Client: The target is a response regulator receiver domain-containing protein from Alphaproteobacteria: MTDQPLITIVDDDAGIRSSLDGLVRSLGYRVALFDSAEGFLESQAASECDCVVSDVQMPGGMTGIELISALKATGRTVPIILISAFTGQDARAEAQKAGAYCALRKPFDGEDLVTCIERALTD

The starting nanobody, numbered sequentially along its chain, is: QLQLVESGGGLVQAGGSMRLSCAASRNIINYAVGWHRQAPGKQRELVAKIGRKFTIYADSVKGRFTISRDNTKNTVYLQMNSLKVEDTAVYYCAAHDTDTGESYWGQGTQVTVSS

Predicted starting complex, target first:
């Protein structure tokens, strides 16, 4: 039983980070924010978080799909939710094949993200 | 359609205890179920939430309130100890289906804490 789960948000867009921060905190969760996958992986949150919400495309750095592999290599089993502007089925199938717990296409309803997070924390 | 019925509210003296119950019309194991409260003139706020593997408490109730559930009775409880006058509010049960994303609310039960 996890008390006050920690949700990590990884997205290079400051507006999206701020929006998701407000949404996820309003549900009672703790939040840690990162503008890059590398920054997250070097942080204490990488060992402590209960769920990760990450953008897939983060220019100049590691993608959200690469982040899944990097976290797996650390020996952690943390559910990862990917958000993406992907068009078409191949991108979602690739995210699921890579091990994403959920994949959400931008723009997405906040309720869809909430459902993914709470399911991930319940499984 | 999930139906939620709150019970257990009433009048209690400050320092006292009370237990609220939220009875669901079907199995709630895959729901995140929470208690919210709304005092007169204030916005509704989360008090506590329980999922299958996690709990959340508002800072104002941490250490005094305990959320629990009995899946065999489809019921979620809120044990409220060391009650304060500022705990006076209408308490609502809410359930979020983690499979469908649908949310359901009860009608509320009044809790009044007197000095």
């Amino acid at each position: 039983m996890t008390d006050q789960p920690l949700i990590t948000i990884v997205d290079d867009d400051a507006g999206i980070r701020s929006s998701l921060d407000g949404l996820v905190r309003s549900l009672g969760y703790r939040v840690a924010l990162f503008d890059s996958a590398e920054g997250f992986l070097e942080s204490q949150a990488a060992s402590e978080c209960d769920c990760v919400v990450s953008d897939v495309q983060m220019p100049g750095g590691m993608t959200g799909i690469e982040l899944i592999s990097a976290l797996k290599a650390t020996g952690r089993t943390v559910p990862i939710i990917l958000i993406s502007a992907f068009t078409g089925q191949d991108a979602r199938a690739e995210a699921q094949k890579a091990g994403a717990y959920c994949a959400l296409r931008k723009p997405f309803d906040g309720e869809d993200l909430v459902t993914c997070i709470e399911r991930a924390l319940t499984d | 359609q999930l139906q939620l019925v709150e019970s257990g509210g009433g009048l209690v003296q400050a320092g006292g205890s009370m237990r609220l119950s939220c009875a669901a019309s079907r199995n709630i194991i895959n729901y995140a179920v929470g208690w919210h409260r709304q005092a007169p003139g204030k916005q509704r706020e989360l008090v506590a939430k329980i999922g299958r593997k996690f709990t959340i408490y508002a800072d104002s109730v941490k250490g005094r309130f305990t959320i629990s559930r009995d899946n065999t009775k489809n019921t979620v409880y809120l044990q409220m100890n060391s009650l304060k006058v500022e705990d006076t509010a209408v308490y609502y049960c809410a359930a979020h289906d983690t499979d469908t994303g649908e949310s359901y609310w009860g009608q509320g039960t009044q809790v009044t804490v007197s000095s």

Consultant: Every structure and effect described here rests on computational prediction rather than measurement.

Client: Is the nanobody mutant with K to I at position 53 and H to N at position 96 a poorer binder than the start, our reference?

Consultant: Yes, far poorer, by prediction. In the reference, binder K53 hydrogen-bonds to the backbone of target T2 and D123, while binder H96 rests against target V114 and hydrogen-bonds to T115 and E118. The mutant has no reliable placement, and neither replacement can be blamed alone.

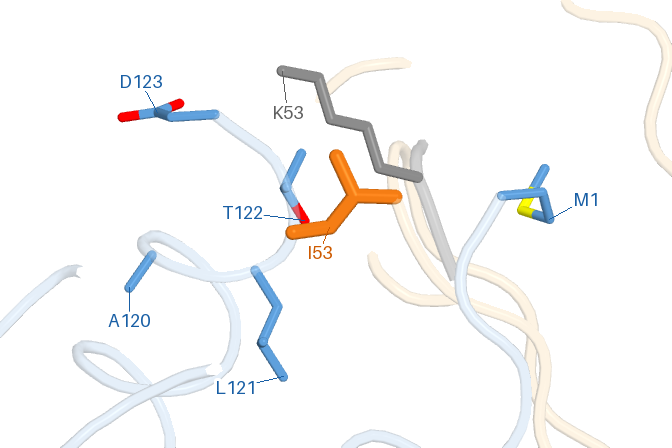
K to I at position 53 on the reference pose, with the old side chain gray, the new one orange and target residues, including M1, T122 and D123, blue. These views use one predicted model apiece and draw its polar contacts as dashes; a bond that most other predictions lack is treated as absent in the text.

Client: Would T to A at position 55 leave it binding any differently?

Consultant: Yes, much more weakly, as modelled. Binder T55, in CDR2, touches target M1 and pairs its backbone with T2 and Q4. Alanine could make those backbone bonds, yet its pose is uncertain. Perhaps threonine's branched side chain favors the extended shape that pairing needs.

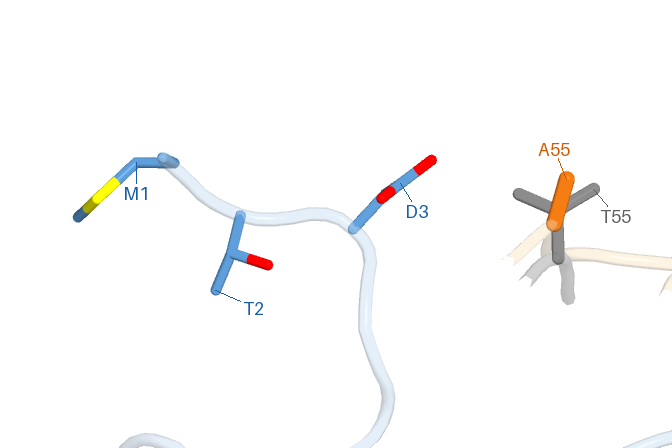
T to A at position 55, with target M1, T2 and D3.

Client: Could G to Y at position 51 weaken the interaction?

Consultant: Yes, it is predicted to weaken it greatly. Binder G51 only grazes target M1, but the mutant finds no convincing fit. There may be no room for a ring here.

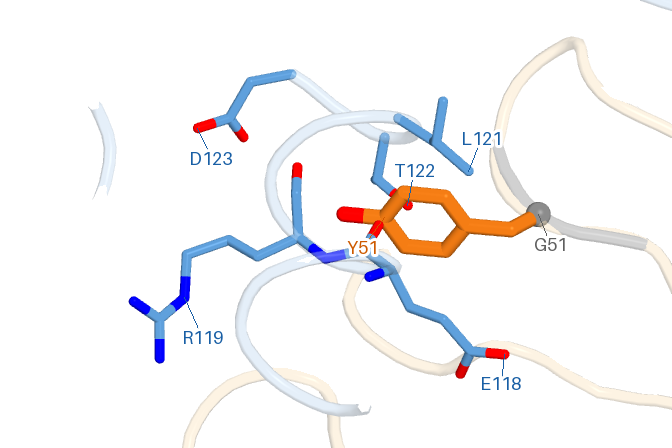
G to Y at position 51 on the reference pose, with target E118, L121 and T122.

Client: I'm tempted to drop I to Y at position 56 from the panel. Would I miss a better binder?

Consultant: No, drop it; predicted binding declines steeply. Binder I56 nestles against target Q4, P5, G28 and Y29. Tyrosine leaves the pose unresolved, possibly because it is too bulky for that patch.

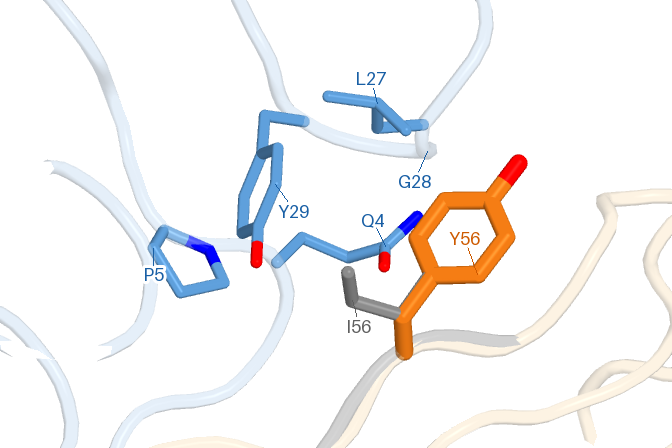
I to Y at position 56 on the reference pose, with target Q4, P5, G28 and Y29.

Client: Is binding better after D to I at position 97, or not?

Consultant: Better, yes, in the prediction, so this becomes the reference. Binder D97, in CDR3, just brushes target T115, and isoleucine makes no lasting contact. Elsewhere, binder K49 gains a hydrogen bond to target Y29 and binder T98 reaches target T115, while binder K53 and F54 loosen from target T2. Direct contacts don't explain the gain; removing a negative charge near an acidic target helix might.

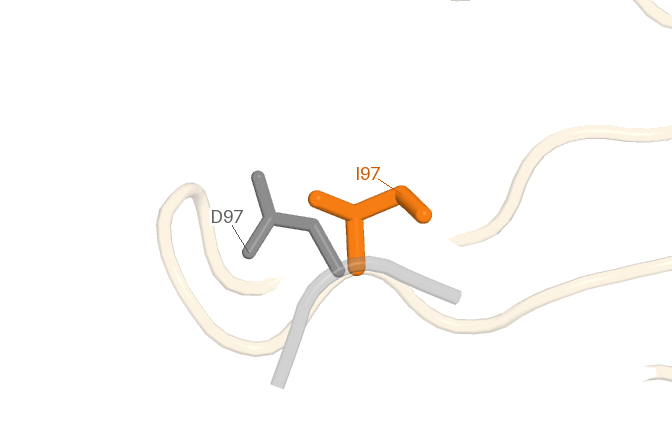
D to I at position 97, with no target residue close enough to draw.

Client: Explain briefly how I to V at position 56 with T to W at position 98 changes binding.

Consultant: It boosts predicted binding, and both replacements join the reference. Binder V56 keeps target Q4, G28 and Y29 but gives up P5. Binder W98 lies along target T115, E118 and R119 as threonine did, reaches D123, and hydrogen-bonds to T122 instead of R119. Binder R52 loses its hold on target T122. The broad ring may drive the gain, but the two replacements aren't separated.

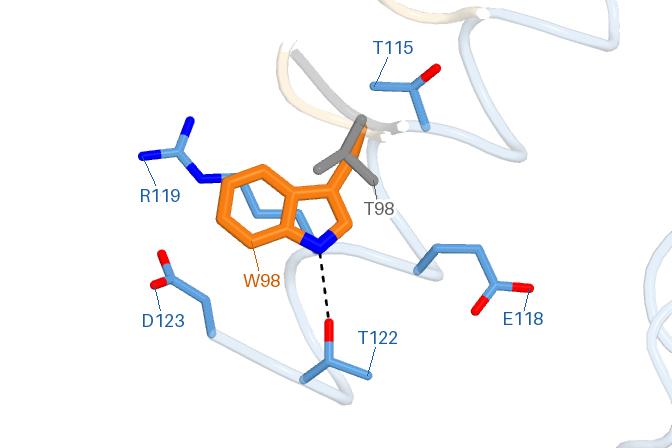
T to W at position 98, with target T115, E118, R119, T122 and D123.

Client: Is the mutant with K to S at position 53 and T to F at position 55 a poorer binder than the reference?

Consultant: Yes, it is expected to be far poorer. Binder K53 only skims the target in this reference, while binder T55 still pairs with the backbone of target T2. No dependable pose remains. The alanine result casts suspicion on position 55, though either replacement could contribute.

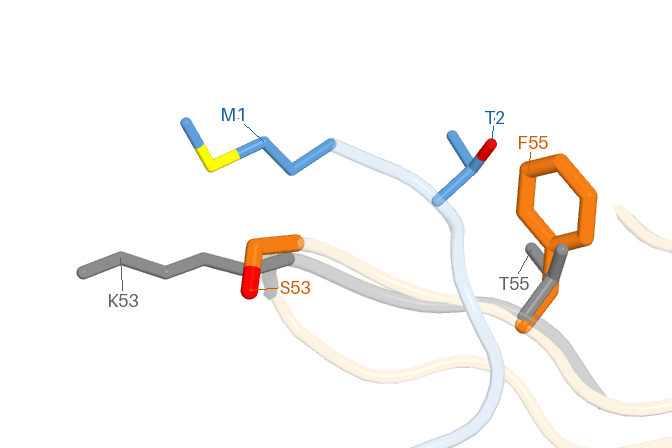
K to S at position 53 and T to F at position 55 on the reference pose, with target M1 and T2.

Client: Would F to V at position 54 with S to N at position 103 make it bind any differently?

Consultant: Yes, far more weakly, by prediction, with no settled placement. Binder F54 sits among target P5, Y29, L121 and T122, whereas binder S103 hardly meets target E111. Losing the ring seems the likelier cause, but this pair cannot establish that.

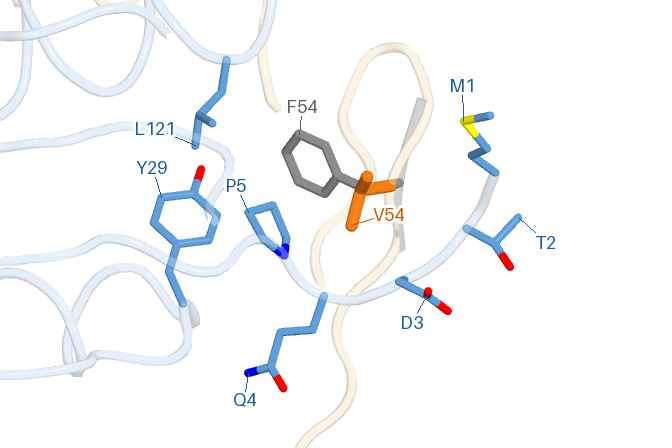
F to V at position 54 on the reference pose, with target P5, Y29 and L121.

Client: Could T to N at position 55 weaken the interaction?

Consultant: Yes, the modelled interaction weakens sharply. Binder T55's backbone bond to target T2 gives way to an uncertain pose. Asparagine is polar too, so polarity seems insufficient; like alanine, it lacks threonine's branch next to the backbone.

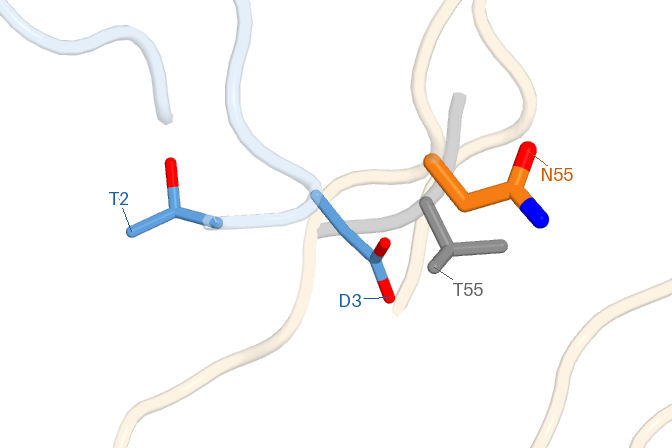
T to N at position 55, with target T2 and D3.

Client: If I drop R to E at position 52 with F to D at position 54, would I miss a better binder?

Consultant: No, drop it; computed binding falls a long way. Binder R52 only grazes target T122 and D123, but binder F54 fills a largely hydrophobic site. The mutant has no credible pose. Burying a charge could be costly, as could adding an acid near target D123.

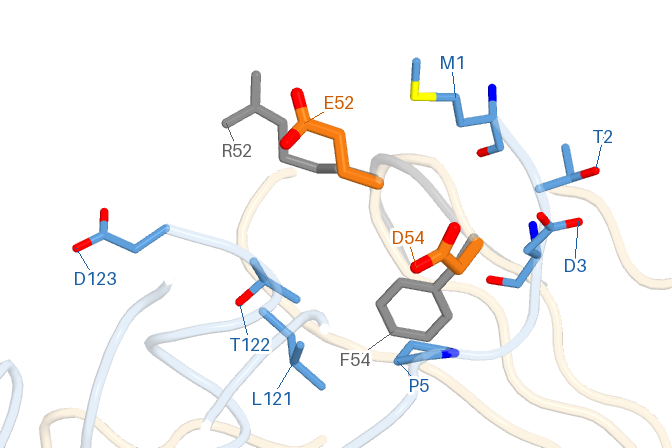
R to E at position 52 and F to D at position 54 on the reference pose, with target P5, L121, T122 and D123.

Client: Is binding better after W to H at position 98, or not?

Consultant: It's predicted to be worse. Histidine keeps the contacts with target E118 and R119 and the hydrogen bond to T122, but no longer covers T115 or D123. That suggests tryptophan's larger surface matters.

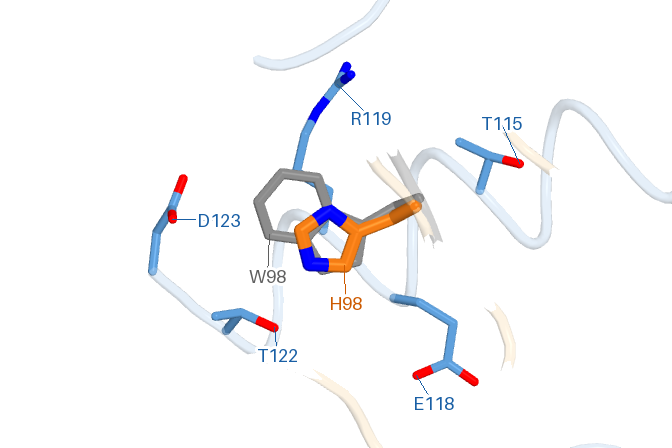
W to H at position 98, with target T115, E118, R119, T122 and D123.

Client: How does F to I at position 54 change binding?

Consultant: It severely erodes predicted binding. Binder F54's fit against target P5, Y29, L121 and T122 gives way to no clear arrangement. Isoleucine is also hydrophobic, so this lone replacement suggests the site needs the ring's size or flatness.

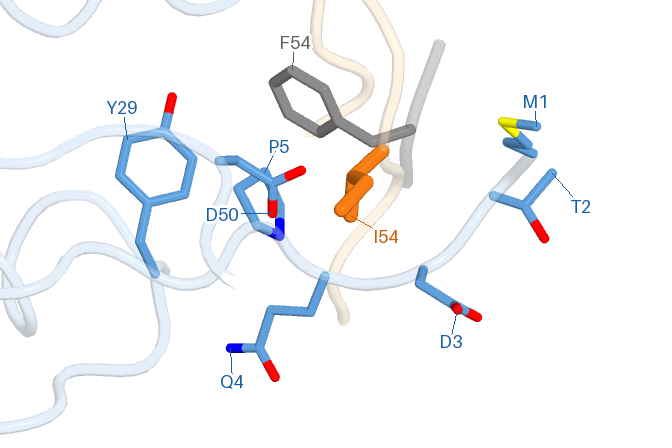
F to I at position 54 on the reference pose, with target T2, P5 and Y29.

Client: Is the mutant with K to S at position 49 and W to Y at position 98 a poorer binder?

Consultant: Yes, far poorer as modelled, without a trustworthy pose. Binder K49 forms a salt bridge with target E118 and hydrogen-bonds to Y29 and the backbone of L27. Serine lacks that charge and reach, while tyrosine offers the target helix less surface than tryptophan. Either could matter.

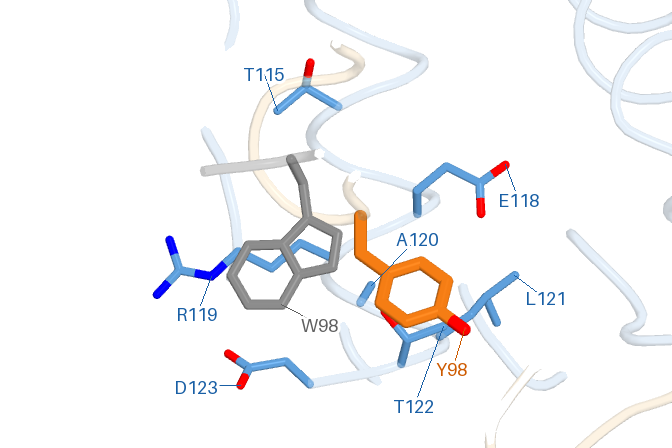
W to Y at position 98 on the reference pose, with target T115, E118, R119 and T122.

Client: Would G to Y at position 101 leave it binding any differently?

Consultant: Yes, much more weakly, according to the prediction. Binder G101 lightly brushes target E111 and T115, and tyrosine settles against T115. That added contact doesn't explain the loss; the loop may need glycine's flexibility.

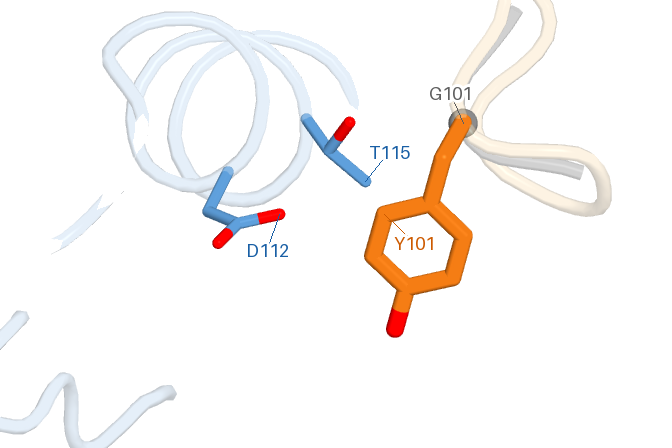
G to Y at position 101, with target D112 and T115.

Client: Could T to Y at position 55 with W to Q at position 98 weaken the interaction?

Consultant: Yes, a large weakening is expected. The pair alters both the binder strand that pairs with target T2 and the ring that covers target T115, E118 and R119. The mutant cannot be placed reliably, and each replacement's share is unknown.

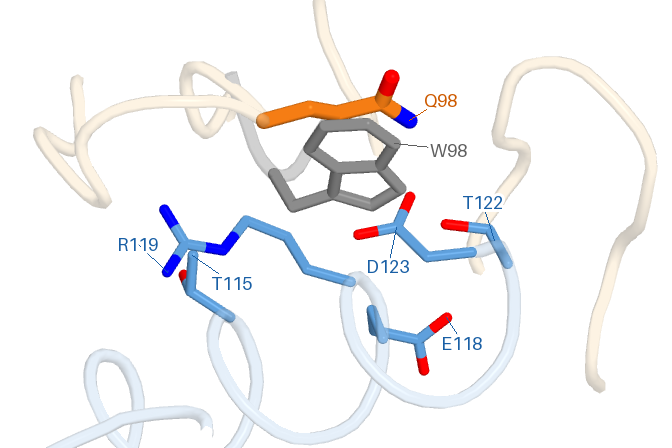
W to Q at position 98, with target T115, E118, R119 and T122.

Client: I'm tempted to drop A to V at position 32. Would I miss a better binder?

Consultant: Yes, keep it; it is predicted to bind better and becomes the reference. Binder A32, in CDR1, scarcely reaches target Y29, E118 and T122, whereas valine presses against E118, plausibly filling a gap. Binder R52 and K53 gain hydrogen bonds to the backbone of target T122 and D123, respectively, although others go, including binder K49's to target Y29.

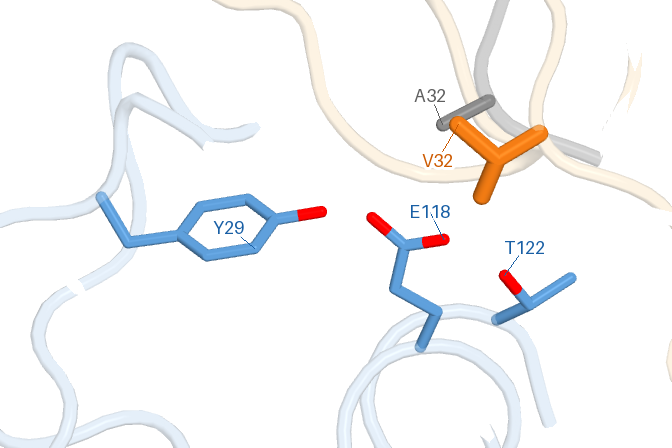
A to V at position 32, with target Y29, E118 and T122.

Client: Is binding better after I to D at position 97, or not?

Consultant: It's far worse, by prediction. Neither side chain touches the target steadily, though neighboring binder W98 loses target T115 and gains D123. As with the opposite replacement, the effect seems indirect, perhaps through charge or loop shape.

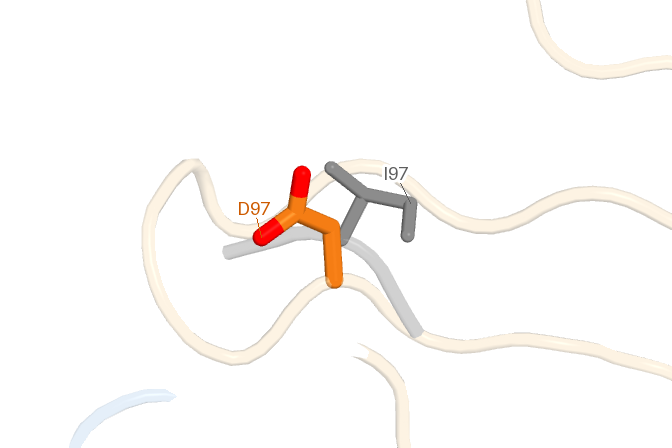
I to D at position 97, with no target residue close enough to draw.

Client: Which design is best overall?

Consultant: The one carrying A to V at position 32, I to V at position 56, D to I at position 97 and T to W at position 98. Its modelled interface is confident, and it is predicted to bind far better than the start: QLQLVESGGGLVQAGGSMRLSCAASRNIINYVVGWHRQAPGKQRELVAKIGRKFTVYADSVKGRFTISRDNTKNTVYLQMNSLKVEDTAVYYCAAHIWDTGESYWGQGTQVTVSS

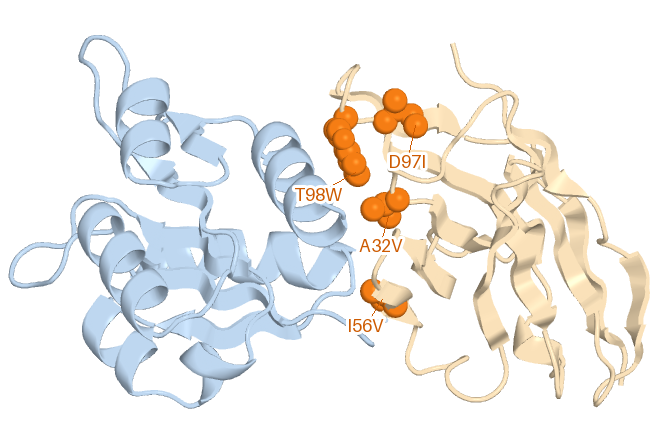
The whole final complex, target pale blue and binder pale orange, with side chains that differ from the start as orange spheres.

Client: What does this target want from a binder?

Consultant: Against the target's N-terminal stretch and Y29, the predictions favor a binder with an aromatic F54, a branched T55 pairing backbone to backbone, and a compact hydrophobic residue at 56. Along the target helix around E118, they favor a broad ring at binder position 98 and valine at 32, supported by isoleucine at 97. Binder K49's positive charge and H96's hydrogen bonds also engage target E118, though neither is varied alone.

In the binder, the predictions argue against aspartate at 97, tyrosine at 51, 56 or 101, a smaller ring at 98, and giving up F54 or T55.